# Editing a nanobody against a Flavobacteriaceae thioredoxin

One leucine, set in a helix of the target, is touched by all three binding loops of our starting nanobody. It belongs to a thiol-disulfide isomerase/thioredoxin from Flavobacteriaceae, in a small hydrophobic patch bordered by acidic and polar residues.

The target sequence: MEISNSTAGEVVKIKETLVMQALENALSYSAYRDLVATHALDNTSTGHEQTEALSEYTQLNNARMRRLDKTLKSAEAITERFKNFSKRQTWLVLTESWCGDAAQSLPAIQKVAGLAPNIDFKIVLRDEHPKLMDAFLTNGSRSIPKLILFDEEQQKISADWGPRPSKATQMVQNYKAEHGSLTPEFKKDLQVWYTKDKGQNIFDDLAALIA

The starting nanobody, a 126-residue VHH: QVQLVESGGGLVQAGDSLRLSCAASGRTRGILAAGWFRQALGKEREFVAVIRWIEGRTYYTDSVKGRFTISRDNAKNTVYLQMNSLKPEDTAVYYCARSRRYLGGGYHKEEYFNYWGQGTQVTVSS

This is the structural model for those sequences.
Amino acid sequence: MEISNSTAGEVVKIKETLVMQALENALSYSAYRDLVATHALDNTSTGHEQTEALSEYTQLNNARMRRLDKTLKSAEAITERFKNFSKRQTWLVLTESWCGDAAQSLPAIQKVAGLAPNIDFKIVLRDEHPKLMDAFLTNGSRSIPKLILFDEEQQKISADWGPRPSKATQMVQNYKAEHGSLTPEFKKDLQVWYTKDKGQNIFDDLAALIA
Amino acid sequence: QVQLVESGGGLVQAGDSLRLSCAASGRTRGILAAGWFRQALGKEREFVAVIRWIEGRTYYTDSVKGRFTISRDNAKNTVYLQMNSLKPEDTAVYYCARSRRYLGGGYHKEEYFNYWGQGTQVTVSS
């Protein structure tokens, strides 16, 4: 129980309130893609900090997302699971244009959410929603992407996911345990892993969240 | 560099309408939001309206909802503020502003706007 409000005889949870507030200003996937493309062309990035590195990552991520939008395919079992999903949910993700993990995951999230008529996929920027991000830390850090599954009928958060799919999370944990930190070489290896996995671990994780 | 020029201000009676215009010139690619702010004599500049460029979503301060409408004409690089049912308390210098920031989270803070016009006076007599 994150928060309760007993004055009205109703339980009010701060996480659900923050999600509902963020949704008032959320982007569709297509609007987010347009935003990323706009920043890529302008040599800027989303987020409060503006650096050449973040703009370069934004340019790479725009190209990456464009390819993934066209090429990702879900297996038949995954496709049927999402097509048959009957609960009304809003899927809200916190992201920034410069994040490589987000560029790999958001097209996959869109792919399966788009199969489900009852799922509405919405996007907000991490730096524009600091209270929401702080309510969904990963091991104490403001890690993105962070996906939040919100059940519309119950007005409750049913799950969250991120910043990485389960196998990639294991890769990162193993590397940090051995080397202490993530090197540029490892970050490149992680992107290669995403390319070879073709979104399948992401699809498996997401299907498990709606089971 | 972007230059903004407001026009359309003036002296009107309570209940009248005015339409403010804000033409932009210069490097307008990458603008993600446009807005109107106002400053009454002796007061701090306050938010009036914003339009987010990507999706066209609009937001208004409570005192102008239902009376004011922000809109845009992409071909003319111009943003408008249609002000209906004007009241004496709407008297202010109106400033247009543009931002290269996506203004998510409903933020309407003037420090997030990169470019400002010189302002145009609107005076509403009772």

Every structure here, like every gain or loss, is a computational estimate rather than a measurement. Numbering runs sequentially along each chain, without an antibody scheme.

That leucine is target Leu35, met by the binder's Leu32 (CDR1), Ile54 (CDR2) and Tyr102 (CDR3). Each step edits the best design so far, and only improvements carry forward.

## Step 1: G30H and L32F

Q: Is the G30H, L32F variant a predicted gain, loss or neutral for binding?

A: A loss. In CDR1, binder Gly30 grazes target Thr38 and Asp42, while binder Leu32 rests against target Leu35 and His39. The variant cannot be placed reliably. Two new rings may crowd the helix, though neither is tested alone.

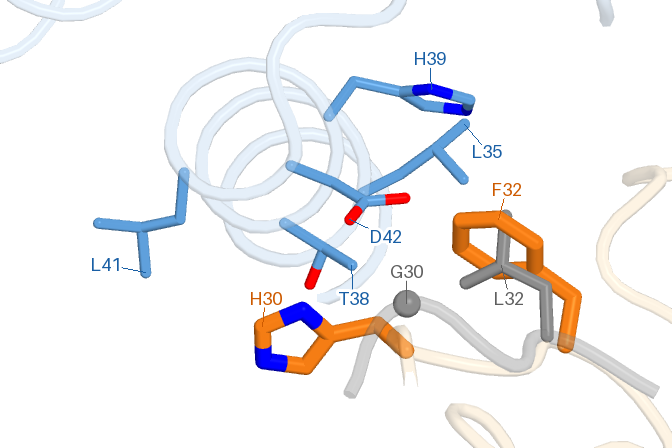
G30H and L32F near target Leu35, Thr38, His39 and Asp42, with old side chains gray, new ones orange and target residues blue. These views use one predicted model apiece and draw its polar contacts as dashes; some don't hold up in repeat predictions, and the text doesn't count them.

## Step 2: G105F

Q: Briefly: G105F and predicted binding?

A: Improves it. Binder Gly105, in CDR3, only brushes target Asn25, Glu128 and His129. Phenylalanine settles against target Asn25 and His129, plausibly covering surface that glycine leaves open. The edit is kept.

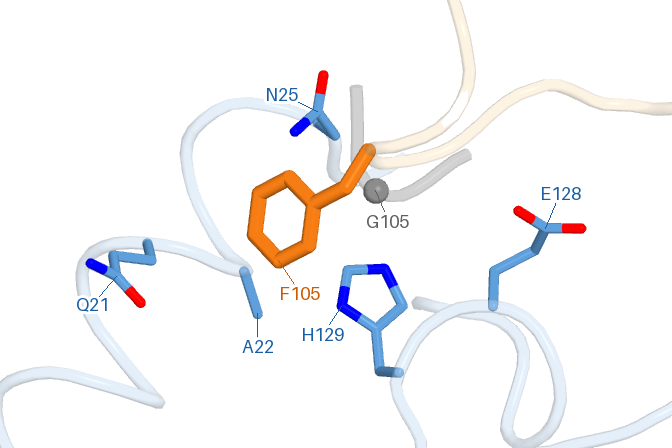
G105F beside target Asn25, Glu128 and His129.

## Step 3: I54L and F105G

Q: Should I54L with F105G be considered a downgrade from the best design so far?

A: Yes, a large predicted downgrade. Binder Ile54 lies against target Ala31, Asp34 and Leu35, and the variant has no dependable pose. Leucine branches differently and may fit that helix poorly, but the binder also loses its new Phe105 ring.

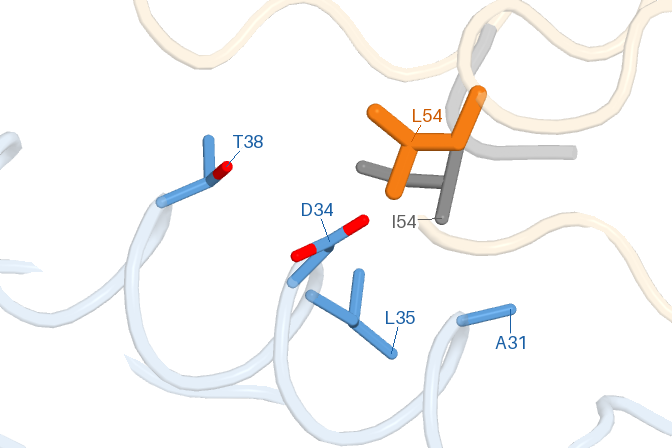
I54L beside target Ala31, Asp34 and Leu35.

## Step 4: R101Q and Y112R

Q: Gain, loss or neutral: how should we label R101Q with Y112R?

A: A predicted gain. In CDR3, binder Arg101 only skims target His48 at this stage, as does its replacement. Binder Tyr112 has no lasting contact, whereas Arg112 forms a salt bridge with target Glu128. Binder Glu55 also gains contacts with target Ser28 and Ala31. The charge pair is a plausible contributor, but the edits arrive together. Both are kept.

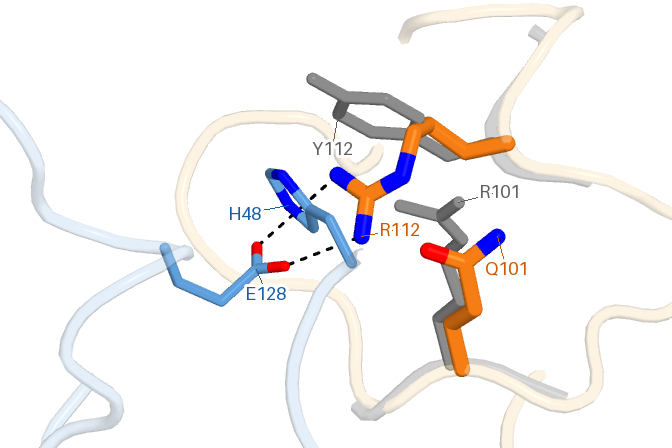
R101Q and Y112R with target His48 and Glu128.

## Step 5: R100T and G106A

Q: In short, what do R100T and G106A do to modelled binding?

A: They impair it. Binder Arg100 pairs with target Asp42, a salt bridge that short, neutral threonine cannot make. Binder position 106 grazes target Glu128 as either glycine or alanine. The lost charge may matter, though CDR2 contacts also rearrange.

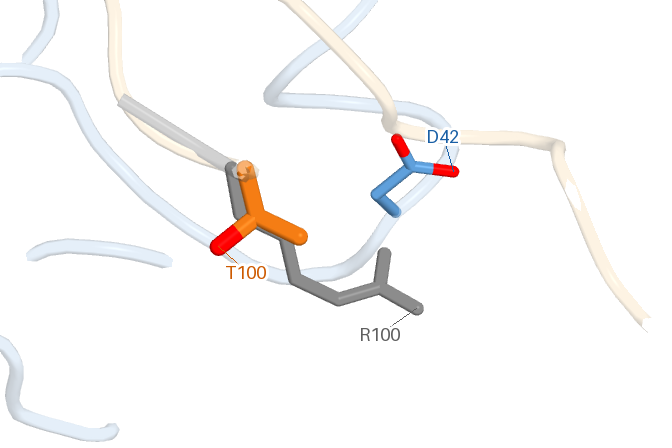
R100T beside target Asp42.

## Step 6: E55G, R57K and F105G

Q: Is the E55G, R57K, F105G variant a downgrade?

A: Yes, a computed downgrade. E55G removes CDR2's contacts with target Ser28 and Ala31. Binder Arg57 hydrogen-bonds to the backbone of target Glu24 and Ala26, while lysine, lacking arginine's forked tip, holds only the first. F105G trades packing against target Gln21, Asn25 and His129 for a backbone bond to target Glu128. New bonds to target Asn25 apparently do not compensate.

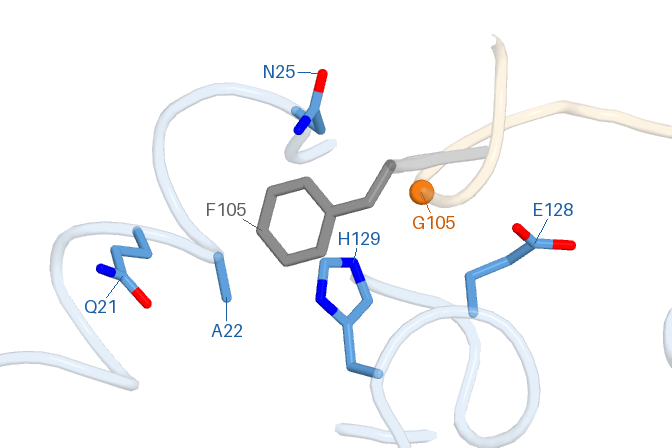
F105G near target Gln21, Asn25, Glu128 and His129.

## Step 7: I54M and Q101N

Q: Does I54M with Q101N count as a gain, a loss or neutral?

A: A large predicted loss. Binder Ile54 sits against the helix carrying target Leu35, while binder Gln101 hardly reaches target His48. The variant has no trustworthy placement. Flexible methionine may suit the helix less than compact isoleucine, but its effect is not isolated.

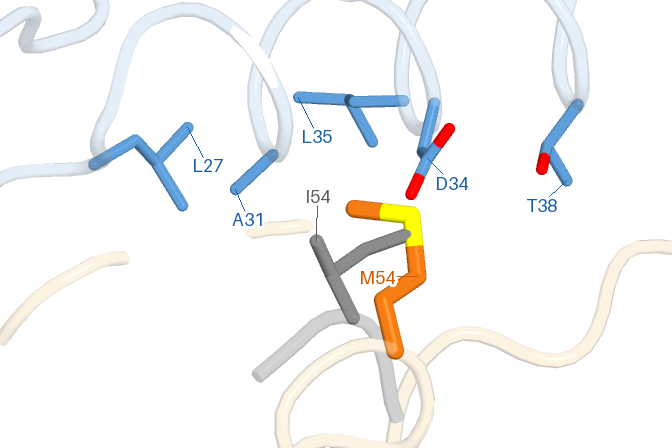
I54M, overlaid on the earlier pose, near target Ala31, Asp34 and Leu35.

## Step 8: R52F and E55S

Q: Briefly: R52F plus E55S, and expected binding?

A: Impairs it badly. In CDR2, binder Arg52 brushes target Asn25, and binder Glu55 hydrogen-bonds to target Ser28 while touching target Ala31. A ring may be awkward beside this polar loop, and serine may fall short, but the variant's pose is too uncertain to tell.

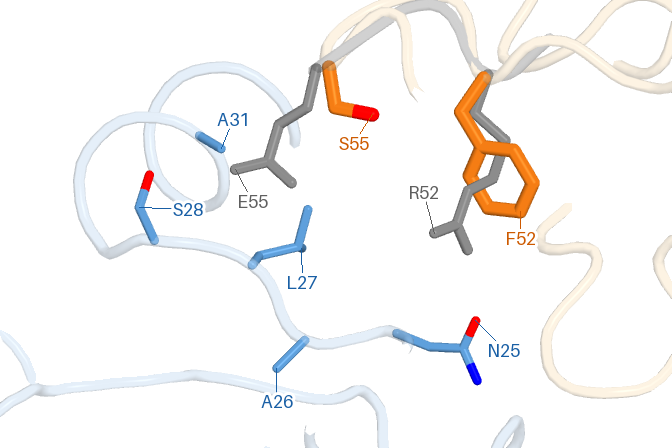
R52F and E55S, overlaid on the earlier pose, near target Asn25, Ser28 and Ala31.

## Step 9: Y59R, F105G and G106L

Q: Should we regard Y59R, F105G and G106L together as a downgrade?

A: No, a predicted upgrade. Binder Arg59 preserves tyrosine's hydrogen bond to target Asn25 and adds one to the backbone of target Glu24. Binder Gly105 gives up the ring's packing but bonds through its backbone to target His129. Binder Leu106 turns a glancing touch on target Glu128 into packing and a backbone bond.

Although some packing against target Asp34 and Leu35 is lost, all three edits carry forward. The value of binder Phe105 seems to depend on the surrounding sequence.

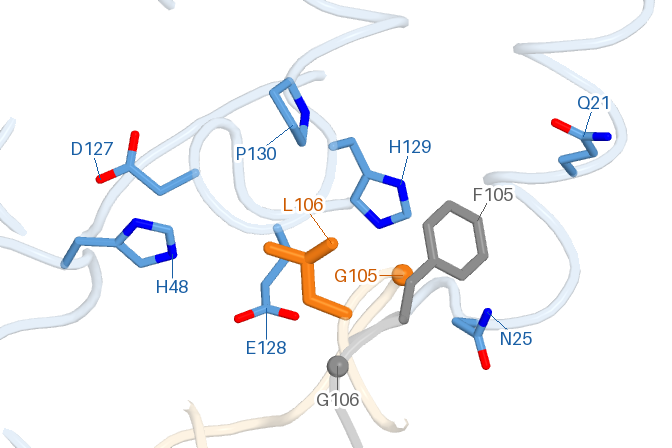
F105G and G106L near target Asn25, Glu128, His129 and Pro130.

## Step 10: R100Y and Y107M

Q: Which label fits R100Y with Y107M: gain, loss or neutral?

A: Loss, and a large one in the prediction. These CDR3 edits remove the charge that pairs with target Asp42 and the ring that leans on target Asn25. No reliable pose emerges, and either removal could be responsible.

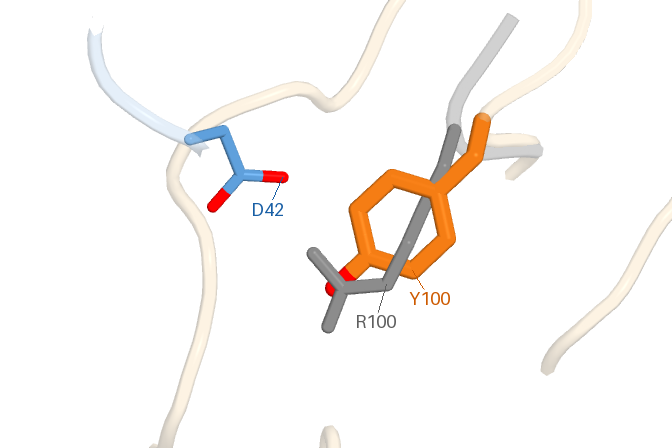
R100Y beside target Asp42.

## Step 11: Y107Q

Q: What does Y107Q do to predicted binding?

A: Impairs it. Binder Tyr107 rests against target Asn25, which glutamine scarcely reaches. Binder Arg59 also loses its bonds to target Glu24 and Asn25, although some helix packing returns. The broad ring may help seat this side of the interface.

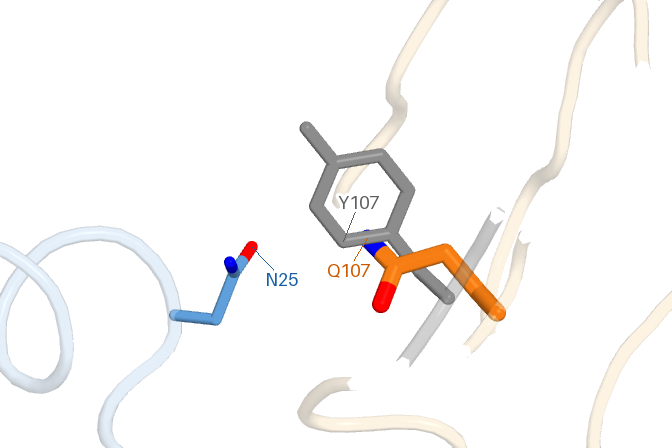
Y107Q beside target Asn25.

## Step 12: R100Y, Y102L and L103Y

Q: Is the R100Y, Y102L, L103Y variant a downgrade from the best design so far?

A: Yes, a steep predicted downgrade. Beforehand, binder Arg100 pairs with target Asp42, binder Tyr102 nestles among target Leu27, Leu35 and Leu125, and binder Leu103 skims target Glu128. The variant cannot be positioned with confidence, and this step cannot separate the three effects.

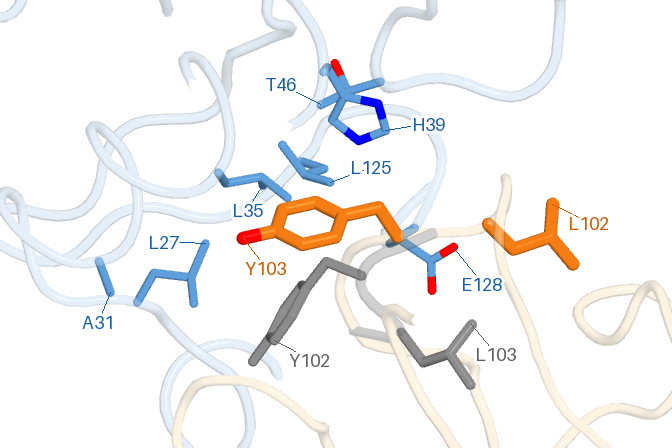
Y102L and L103Y, overlaid on the earlier pose, near target Leu27, Leu35, Leu125 and Glu128.

## Step 13: R29I and R57Q

Q: Is R29I with R57Q a gain, a loss or neutral?

A: A computed loss. Binder Arg29, in CDR1, forms a salt bridge with target Asp42, and binder Arg57 bonds to the backbone of target Glu24 and Ala26. Their replacements make only faint contact, suggesting that arginine's reach and charge suit these oxygen-rich spots.

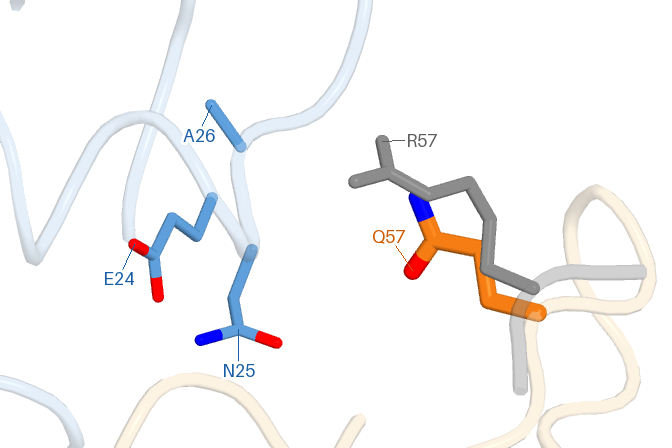
R57Q near target Glu24, Asn25 and Ala26.

## Step 14: Y102L

Q: Briefly: Y102L alone and modelled binding?

A: Impairs it severely. Binder Tyr102 contacts target Leu27, Leu35 and Leu125 while hydrogen-bonding to the backbone of target Asn25. This single edit leaves no dependable pose. Hydrophobicity alone seems insufficient, since leucine lacks tyrosine's length, flat face and hydroxyl.

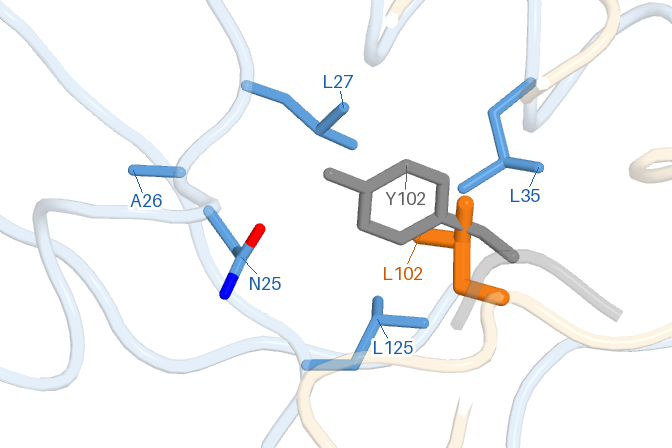
Y102L among target Asn25, Leu27, Leu35 and Leu125.

## Step 15: R52N and W53F

Q: Should R52N with W53F be considered a downgrade?

A: No, a predicted upgrade. R52N gives up a hydrogen bond to target Asn25, and binder position 53 has no stable contact with either ring. Elsewhere in CDR2, packing is gained at target Asn25 and Asp34, while contacts with target Glu24, Ser28 and Ala31 are lost. These exchanges do not clearly explain the result. Both edits are kept.

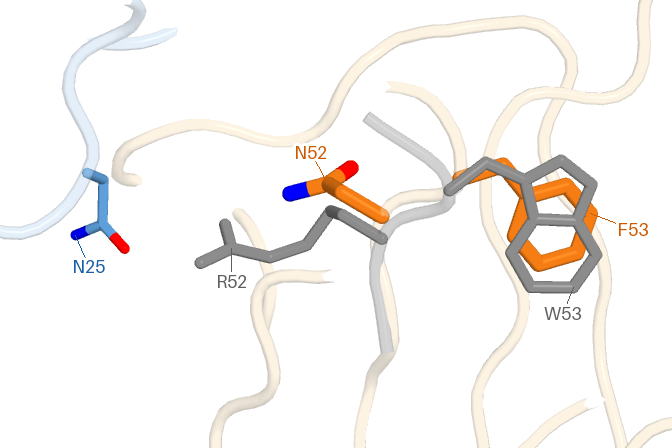
R52N and W53F near target Asn25.

## Step 16: R59S, Y107Q and R112G

Q: Gain, loss or neutral for R59S, Y107Q and R112G together?

A: A large predicted loss. R59S drops the hydrogen bonds to target Glu24 and Asn25, Y107Q loosens packing on that asparagine, and R112G removes the salt bridge to target Glu128. Y107Q is already unfavorable alone, and losing the arginines probably adds to the cost.

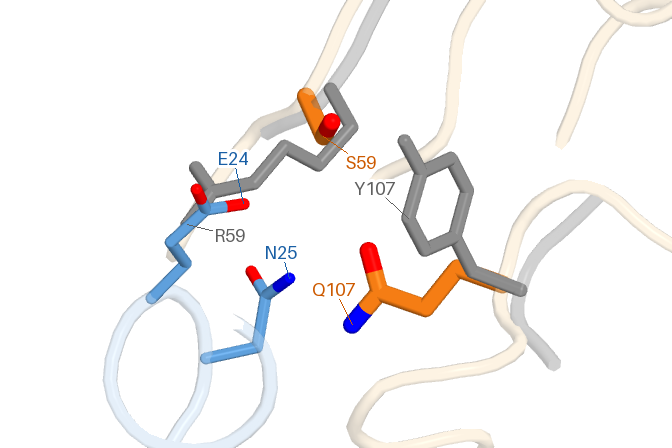
R59S and Y107Q near target Glu24 and Asn25.

## Step 17: L103F and G104R

Q: In brief, how do L103F and G104R affect expected binding?

A: They impair it greatly. Binder Leu103 grazes target Glu128, and binder Gly104 bonds to that glutamate through its backbone. The variant's placement is unresolved. Larger side chains may crowd this stretch of CDR3, or the loop may need glycine's flexibility.

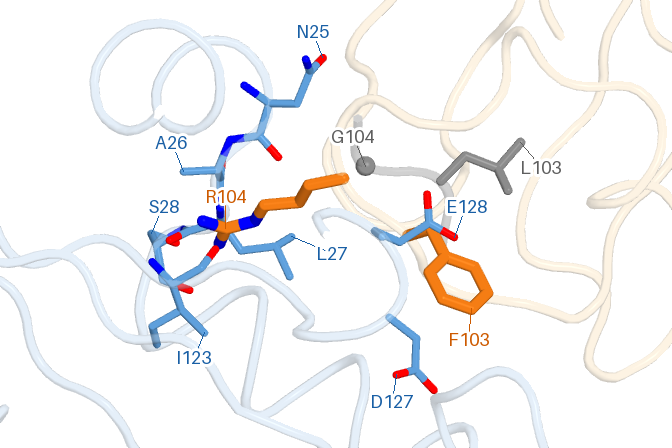
L103F and G104R, overlaid on the earlier pose, near target Asn25, Leu27, Asp127 and Glu128.

## The resulting design

The best design overall comes from step 15: QVQLVESGGGLVQAGDSLRLSCAASGRTRGILAAGWFRQALGKEREFVAVINFIEGRTRYTDSVKGRFTISRDNAKNTVYLQMNSLKPEDTAVYYCARSRQYLGGLYHKEERFNYWGQGTQVTVSS

It carries R52N, W53F, Y59R, R101Q, G106L and Y112R, with binder position 105 back at glycine. It is predicted to be far better than the start, and its interface is modelled with confidence.

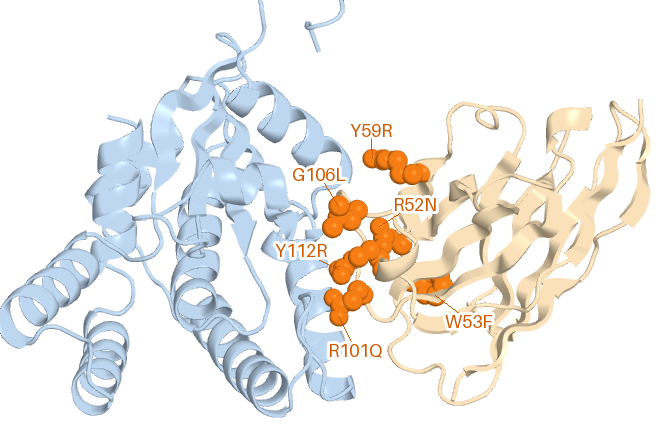
The final complex, with the target pale blue, the binder pale orange and side chains that differ from the start as orange spheres.

## What this target wants

At the hydrophobic center, the predictions favor binder Tyr102 against target Leu27, Leu35 and Leu125. Beside it, they favor binder Ile54 and Leu32 on the helix, though those two are only ever changed alongside other edits.

Around that center, they favor arginine. Binder Arg27, Arg29 and Arg100 surround target Asp42, and binder Arg112 pairs with target Glu128. Binder Arg57 and Arg59 hydrogen-bond along target Glu24 to Ala26, where the binder's aromatic Tyr107 adds packing. In CDR3, binder Gly104, Gly105 and Leu106 offer backbone bonds to target Glu128 and His129, and the leucine also rests on target Pro130.

The predictions argue against swapping binder Tyr102 for leucine or Tyr107 for glutamine, each tested alone. Combined edits also caution against removing engaged arginines or adding bulk at binder positions 30, 32, 103 and 104. Positive charge seems most useful where it has a well-placed partner, since the favored design does without arginine at binder positions 52 and 101.